The target is small ribosomal subunit protein bS20 from Gammaproteobacteria.

Target sequence: MANTAQARKRVRQADTRRLRNMSQNSSMRTIIKKFNKMIESNMIKEAKEFFTDVVKKVDTMVTKKLIHLNRASRLKSRLSKKLAAHSSK

Starting minibinder sequence: PSARERRMQRLIEKYARLRAANAAKGEAAFDDVLFPLIEESSDLTEEEFQEVQIGFQRRYEELLAQ

Every structure here, and every gain or loss in binding, is a computed estimate rather than a measurement.

Applied to the starting design, which is the first template, A24P+I38F is predicted to favor binding. In the binder's second helix, Ile38 only grazes the target's Met22, Arg29 and Ile32, whereas Phe38 lies against Asn25, Met28, Arg29 and Ile32. The larger ring plausibly fills this partly nonpolar patch better. The binder's Phe35 also trades the target's Arg71 for Met28, and its Gln53 gains a hydrogen bond to Asn25. Position 24, in the first helix, makes no lasting contact before or after, though an indirect effect is possible. Both mutations enter the template.

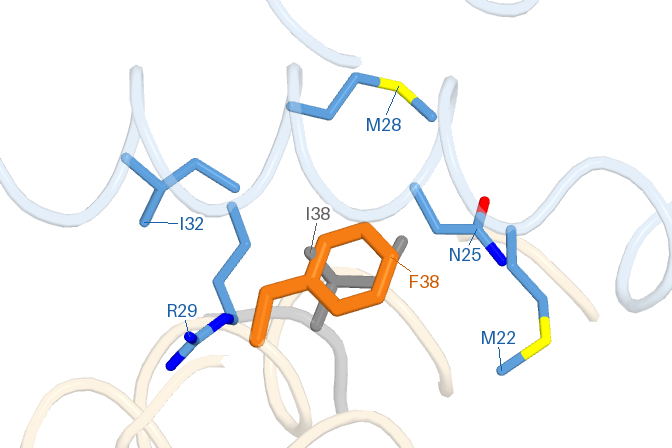
I38F beside the target's Met22, Asn25, Met28, Arg29 and Ile32, with the old side chain in gray, the new one in orange and target residues in blue. In every panel, a dashed line is a polar contact in that particular model; the text goes by what most predictions agree on, which may be fewer bonds.

With P36Q+Q50R in place, the target is predicted to be engaged far worse than by the template. The binder's Pro36 rests against the target's Arg78, and Gln50, in the third helix, hydrogen-bonds to the target's Ser26. The variant cannot be placed reliably, so its new contacts are unknown. Arg50 may disrupt that bond while bringing positive charge to an already basic surface. The template stays.

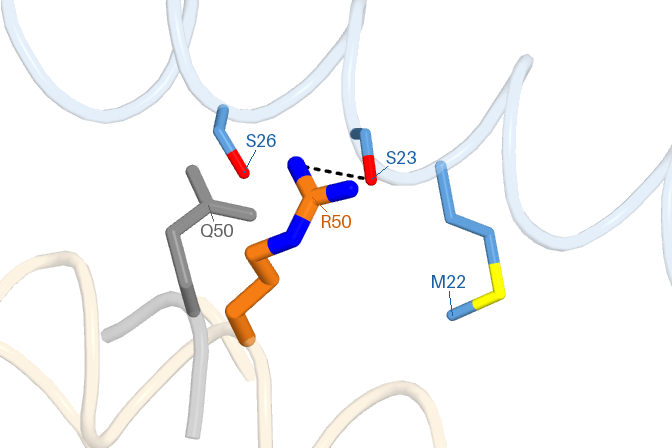
Q50R with the target's Met22, Ser23 and Ser26.

Modified through R19F+L34F, the binder falls sharply in predicted affinity. In the template, Arg19 has no stable contact with the target, and Leu34 only brushes the target's Asn25 and Arg71. No dependable binding mode emerges, and such sparse contacts do not explain why. The added rings might crowd the interface or upset the binder's fold. Neither is kept.

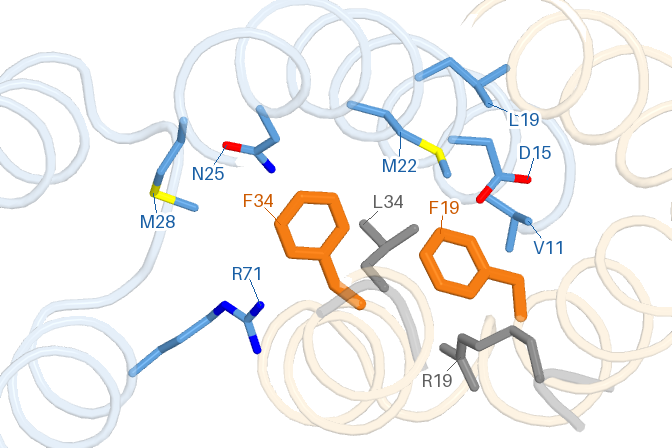
L34F and R19F, with target residues including Asp15, Asn25, Met28 and Arg71.

What F38Q+Q57Y produces in the model is much weaker binding, with no clear placement on the target. The binder's Gln57 has no regular partner across the interface, but its Phe38 covers the target's Asn25, Met28, Arg29 and Ile32. Polar, flexible glutamine is a poor substitute for a ring there, making it the likelier cause, although the pair is not separated. The template is unchanged.

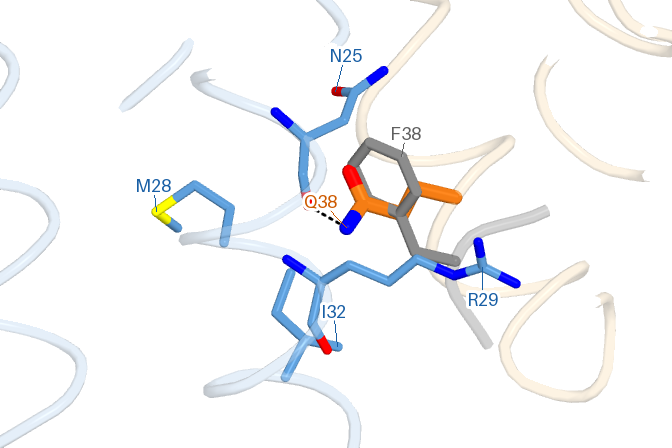
F38Q with the target's Asn25, Met28, Arg29 and Ile32.

Applied to the template, E27L+L44H is predicted to disfavor binding strongly. The binder's Glu27, early in the second helix, lightly touches the target's Arg74, and Leu44, in the loop after that helix, hydrogen-bonds to the target's Arg29 through its backbone. The variant's position is unresolved. Leu27 gives up a charge complementary to arginine, while His44 could reshape the loop that presents the backbone. Both are dropped.

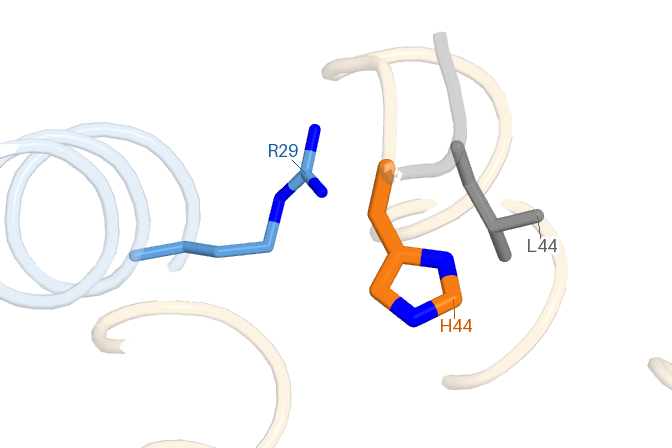
L44H near the target's Arg29, with the variant laid onto the template's pose.

With F35Q+Q50L in place, modelled engagement of the target is far poorer, and no trustworthy complex forms. The binder's Phe35 nestles among the target's Met28, Arg74, Leu75 and Arg78, where a ring can meet both nonpolar side chains and arginine stems. Glutamine probably fills this site poorly, and Leu50 cannot make the side-chain hydrogen bond to the target's Ser26. Either loss could matter, and the template stands.

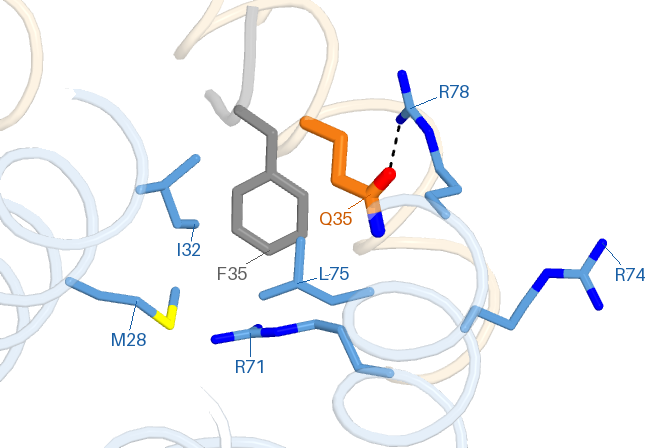
F35Q among the target's Met28, Ile32, Arg71, Arg74, Leu75 and Arg78.

When the binder is modified through F38W+F56Y, its computed affinity drops steeply and its docking becomes uncertain. The template's Phe56, in the third helix, holds no consistent contact with the target. Trp38 remains aromatic, but may be too bulky for the space Phe38 occupies between the target's Asn25, Met28, Arg29 and Ile32. The new hydroxyl at 56 could also disturb the binder itself. The pair is set aside.

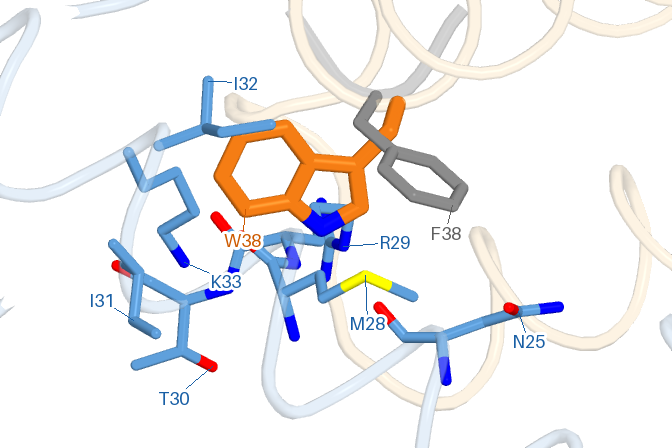
F38W laid onto the template's pose, with target residues including Asn25, Met28, Arg29 and Ile32.

F35G+L44D produces far weaker predicted binding, and the model finds no convincing arrangement. Glycine removes the binder's entire side chain from the site formed by the target's Met28, Arg74, Leu75 and Arg78, and it tends to loosen helices. Asp44 could in principle keep the backbone bond to the target's Arg29, but any benefit from its negative charge is not evident in this pairing. Neither mutation is retained.

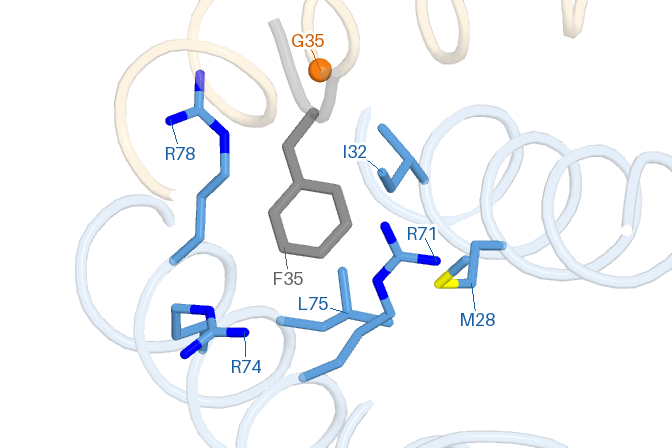
F35G laid onto the template's pose, by the target's Met28, Ile32, Arg71, Arg74, Leu75 and Arg78.

Applied to the template, R19A+E61A heavily disfavors binding in the prediction, leaving the complex ill-defined. Neither the binder's Arg19 nor its Glu61 touches the target consistently in the template, so direct contacts offer no explanation. These charged residues may support the binder's fold or act at longer range. The template keeps both.

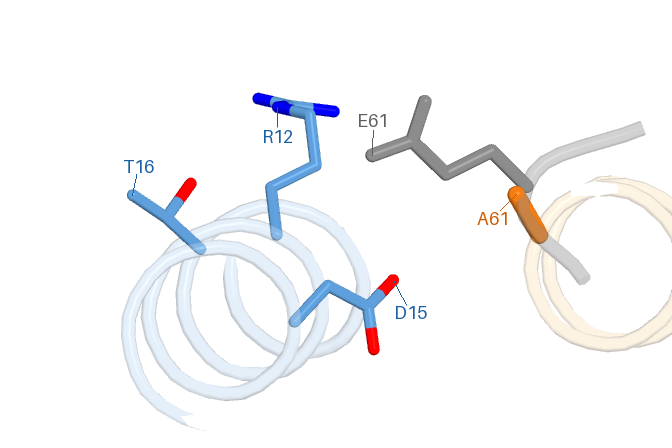
E61A with the target's Arg12, Asp15 and Thr16.

With E27R+F49S in place, the target is expected to be held much less well, and no reliable binding mode appears. Arg27 reverses the binder's charge next to the target's Arg74, which would invite repulsion. Ser49 removes a third-helix ring that lies along the target's Arg29, and is probably too small to replace it. Their shares of the loss are unknown, and both are discarded.

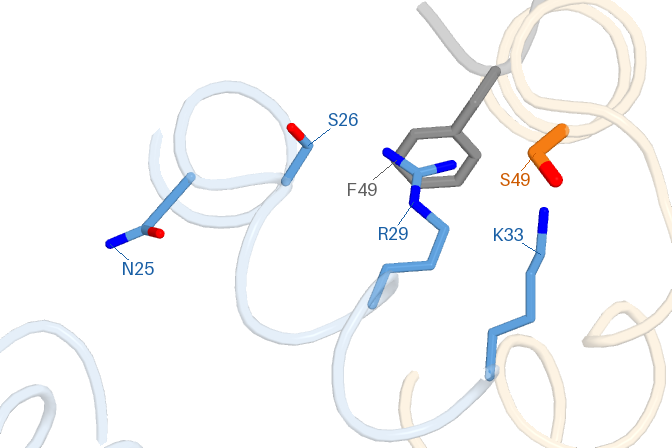
F49S with the target's Asn25, Ser26, Arg29 and Lys33.

Through P36A+E46Q, the binder's predicted affinity falls a long way, and its placement is left in doubt. The template's Pro36 leans on the target's Arg78, while Glu46, at the start of the third helix, hydrogen-bonds to the target's Ser26 and forms a salt bridge with Arg29. Glutamine can still hydrogen-bond but lacks the charge for that bridge, and alanine offers less surface than proline. The template remains as it is.

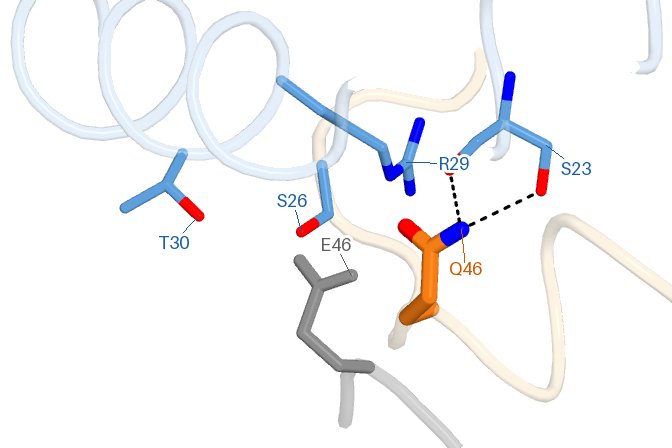
E46Q with the target's Ser23, Ser26, Arg29 and Thr30.

What E27W+E39R yields is much weaker computed binding, without a credible complex. The binder's Glu39 sits against the target's Ile32 and forms salt bridges with Arg78 and Lys82. An arginine there would face two like charges, and Trp27 removes another acid, beside the target's Arg74. An electrostatic mismatch is a reasonable inference, and the mutations go no further.

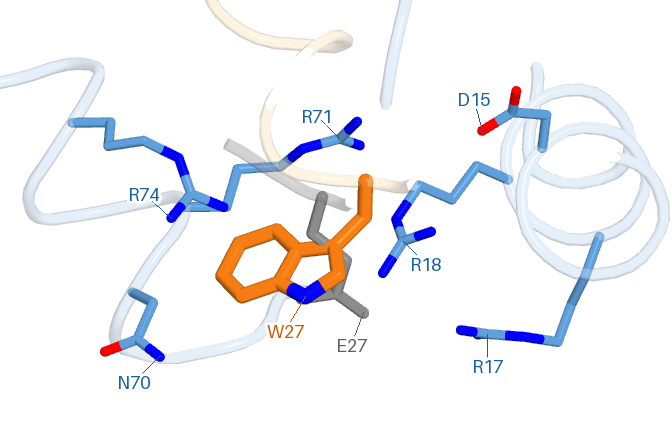
E27W laid onto the template's pose, with target residues including Arg18, Asn70, Arg71 and Arg74.

Applied to the template, F38Y+F49H is computed to disfavor binding severely, and the variant has no well-defined position. Both original binder rings contact the target's Arg29, and Phe38 also meets Asn25, Met28 and Ile32. Tyrosine adds a hydroxyl that may be hard to bury, while histidine is smaller and more polar. Being aromatic is apparently not enough at one or both sites, and the phenylalanines stay.

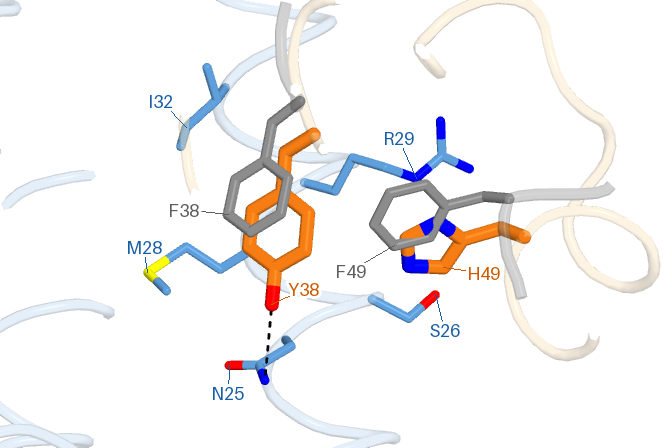
F38Y and F49H with the target's Asn25, Ser26, Met28, Arg29 and Ile32.

With A16G+P36A in place, the target is predicted to be engaged better than by the template. Position 16, in the binder's first helix, has no persistent target contact either way. Ala36 only skims the target's Arg78, where Pro36 rested against it, and the binder's Phe35 regains Arg71 while losing Met28. These shifts do not clearly explain the gain, though removing a mid-helix proline may relax the second helix. Since P36A also appears in the earlier loss with E46Q, suspicion there moves toward Gln46. This variant becomes the template.

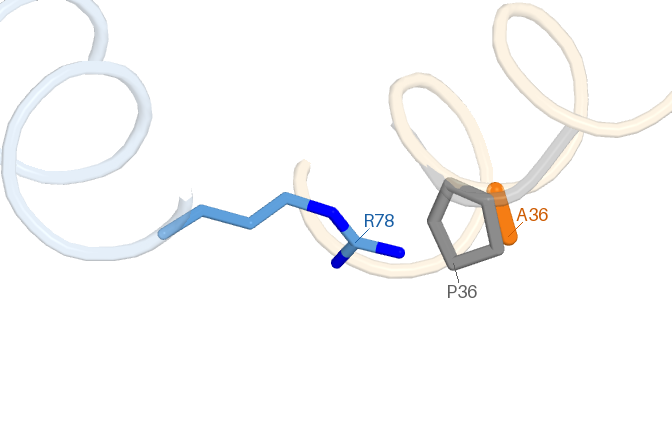
P36A with the target's Arg78.

Once the binder is modified through E27Y+F35A, its expected affinity plunges and no firm placement is found. The template's Phe35 now contacts the target's Ile32, Arg71, Arg74, Leu75 and Arg78, a site that alanine's methyl group would leave largely empty. Tyr27 also removes the negative charge near the target's Arg74. The result fits the other Phe35 replacements without isolating that position, and the template stands.

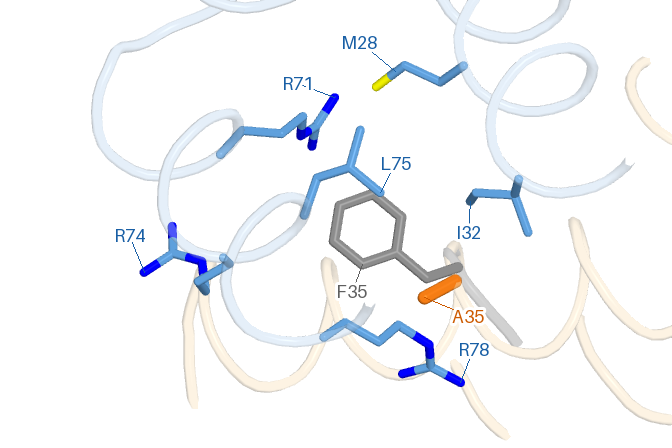
F35A laid onto the template's pose, by the target's Met28, Ile32, Arg71, Arg74, Leu75 and Arg78.

F38H+S41G produces far weaker modelled binding, with the binder's location uncertain. His38 brings a polar ring to the patch around the target's Met28 and Ile32. The binder's Ser41, at the end of the second helix, makes a backbone hydrogen bond to the target's Arg29; glycine retains the necessary atoms but may hold them less steadily. Neither is carried forward.

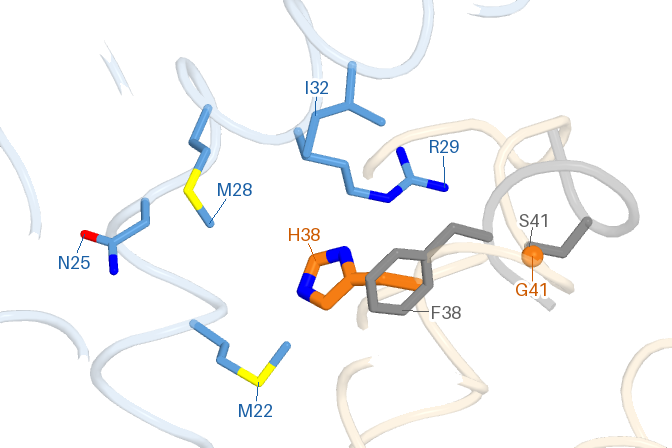
F38H and S41G with the target's Met22, Asn25, Met28, Arg29 and Ile32.

Applied to the template, E46D+I54Y is predicted to disfavor binding, though less drastically than the earlier losses. The binder's Asp46 keeps the salt bridge with the target's Arg29 but loses the hydrogen bond to Ser26, presumably because it is shorter. In the third helix, Ile54 fits against the target's Met22, whereas Tyr54 gives up that nonpolar contact and only glances off Arg18. Both losses may contribute, and the template is retained.

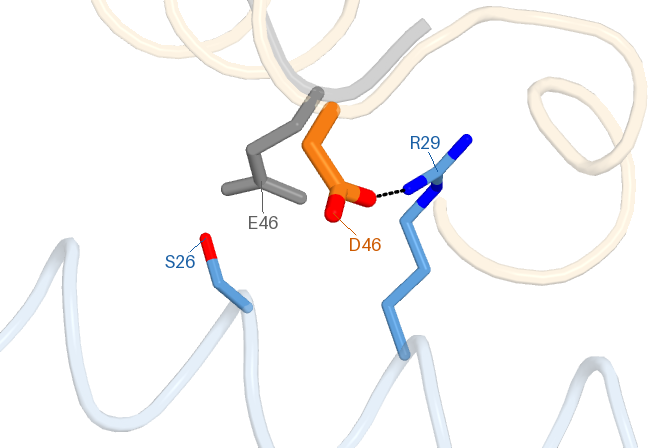
E46D with the target's Ser26 and Arg29.

With E27M+T45I in place, predicted engagement is far worse, and the complex cannot be modelled with confidence. The binder's Glu27 and loop residue Thr45 make only faint contact with the target's Arg74 and Arg29, respectively, which explains little. Methionine again removes the acid at 27, and isoleucine lacks a hydroxyl that may cap the start of the third helix. Both are rejected.

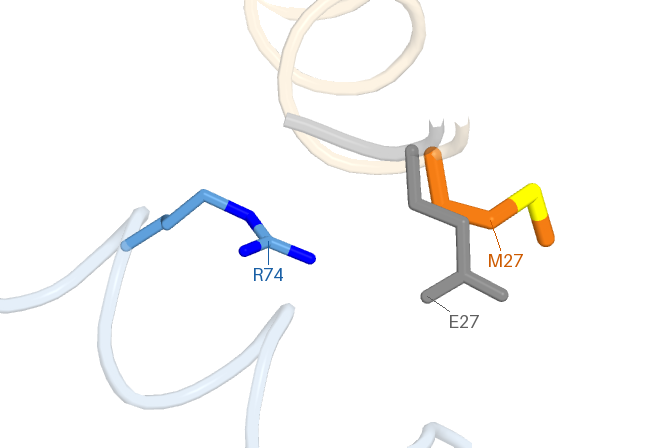
E27M near the target's Arg74, with the variant laid onto the template's pose.

It is through F30Q+D43E that the binder is next modified, and its predicted affinity rises. The binder's Phe30 just reaches the target's Arg71, while Gln30 has no sustained contact, and loop position 43 has none with either acid. Elsewhere, the binder's Asp32 gains a salt bridge with the target's Arg78, and its Phe49 settles against Asn25. The benefit therefore seems indirect, perhaps a small change in seating, and cannot be assigned to either mutation. Both are kept.

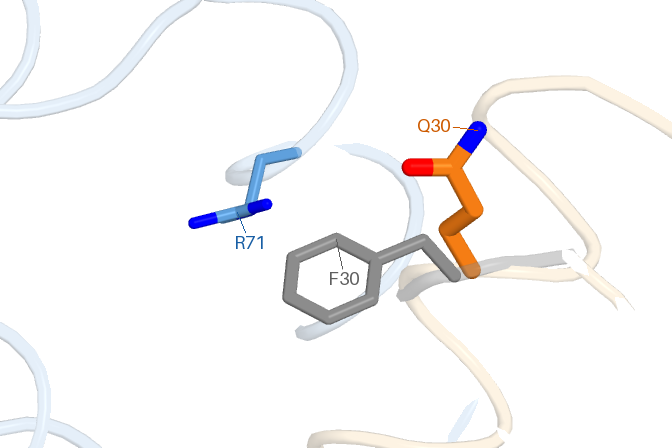
F30Q with the target's Arg71.

The best design overall is this last template, carrying A16G+A24P+F30Q+P36A+I38F+D43E. It is predicted to bind far better than the starting design, with a confidently modelled interface.

Final sequence: PSARERRMQRLIEKYGRLRAANAPKGEAAQDDVLFALFEESSELTEEEFQEVQIGFQRRYEELLAQ

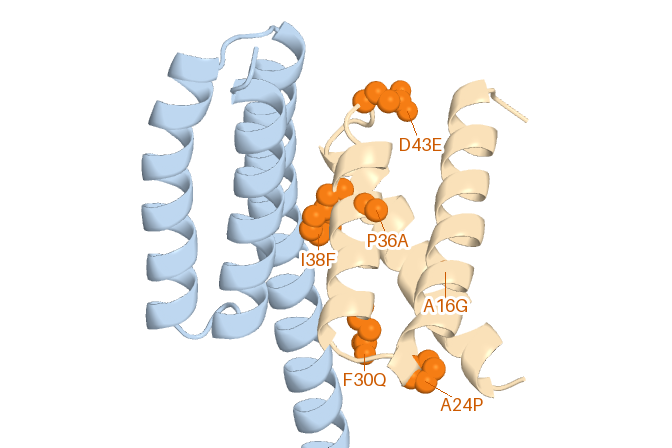
The final complex, with the target in pale blue, the binder in pale orange and side chains that differ from the start as orange spheres.

For this target, the predictions favor a binder with well-fitted nonpolar side chains surrounded by acids. Phe35 sits among the target's Ile32, Arg71, Arg74, Leu75 and Arg78, and Phe38 covers Asn25, Met28, Arg29 and Ile32. From the third helix, Phe49 meets the target's Asn25 and Arg29, and Ile54 meets Met22.

Around these, the binder's Glu27 pairs with the target's Arg74, Asp31 with Arg71 and Arg74, Asp32 with Arg78, Glu39 with Arg78 and Lys82, and Glu46 with Arg29. Glutamate's reach at 46 appears useful for also bonding to the target's Ser26. The binder's Gln50 and Gln53 supply hydrogen bonds to Ser26 and Asn25, respectively, while its Ser41, Ser42 and Leu44 hold the target's Arg29 and Lys33 through backbone hydrogen bonds.

The predictions argue against neutralizing or reversing the acids at 27, 39 and 46, putting small or polar residues at 35 or 49, or replacing Phe38 even with another aromatic. Proline at 36 and phenylalanine at 30 appear dispensable. Because every trial pairs its mutations, these preferences are inferences, best supported at positions 27, 35 and 38, where several different replacements all accompany large predicted losses.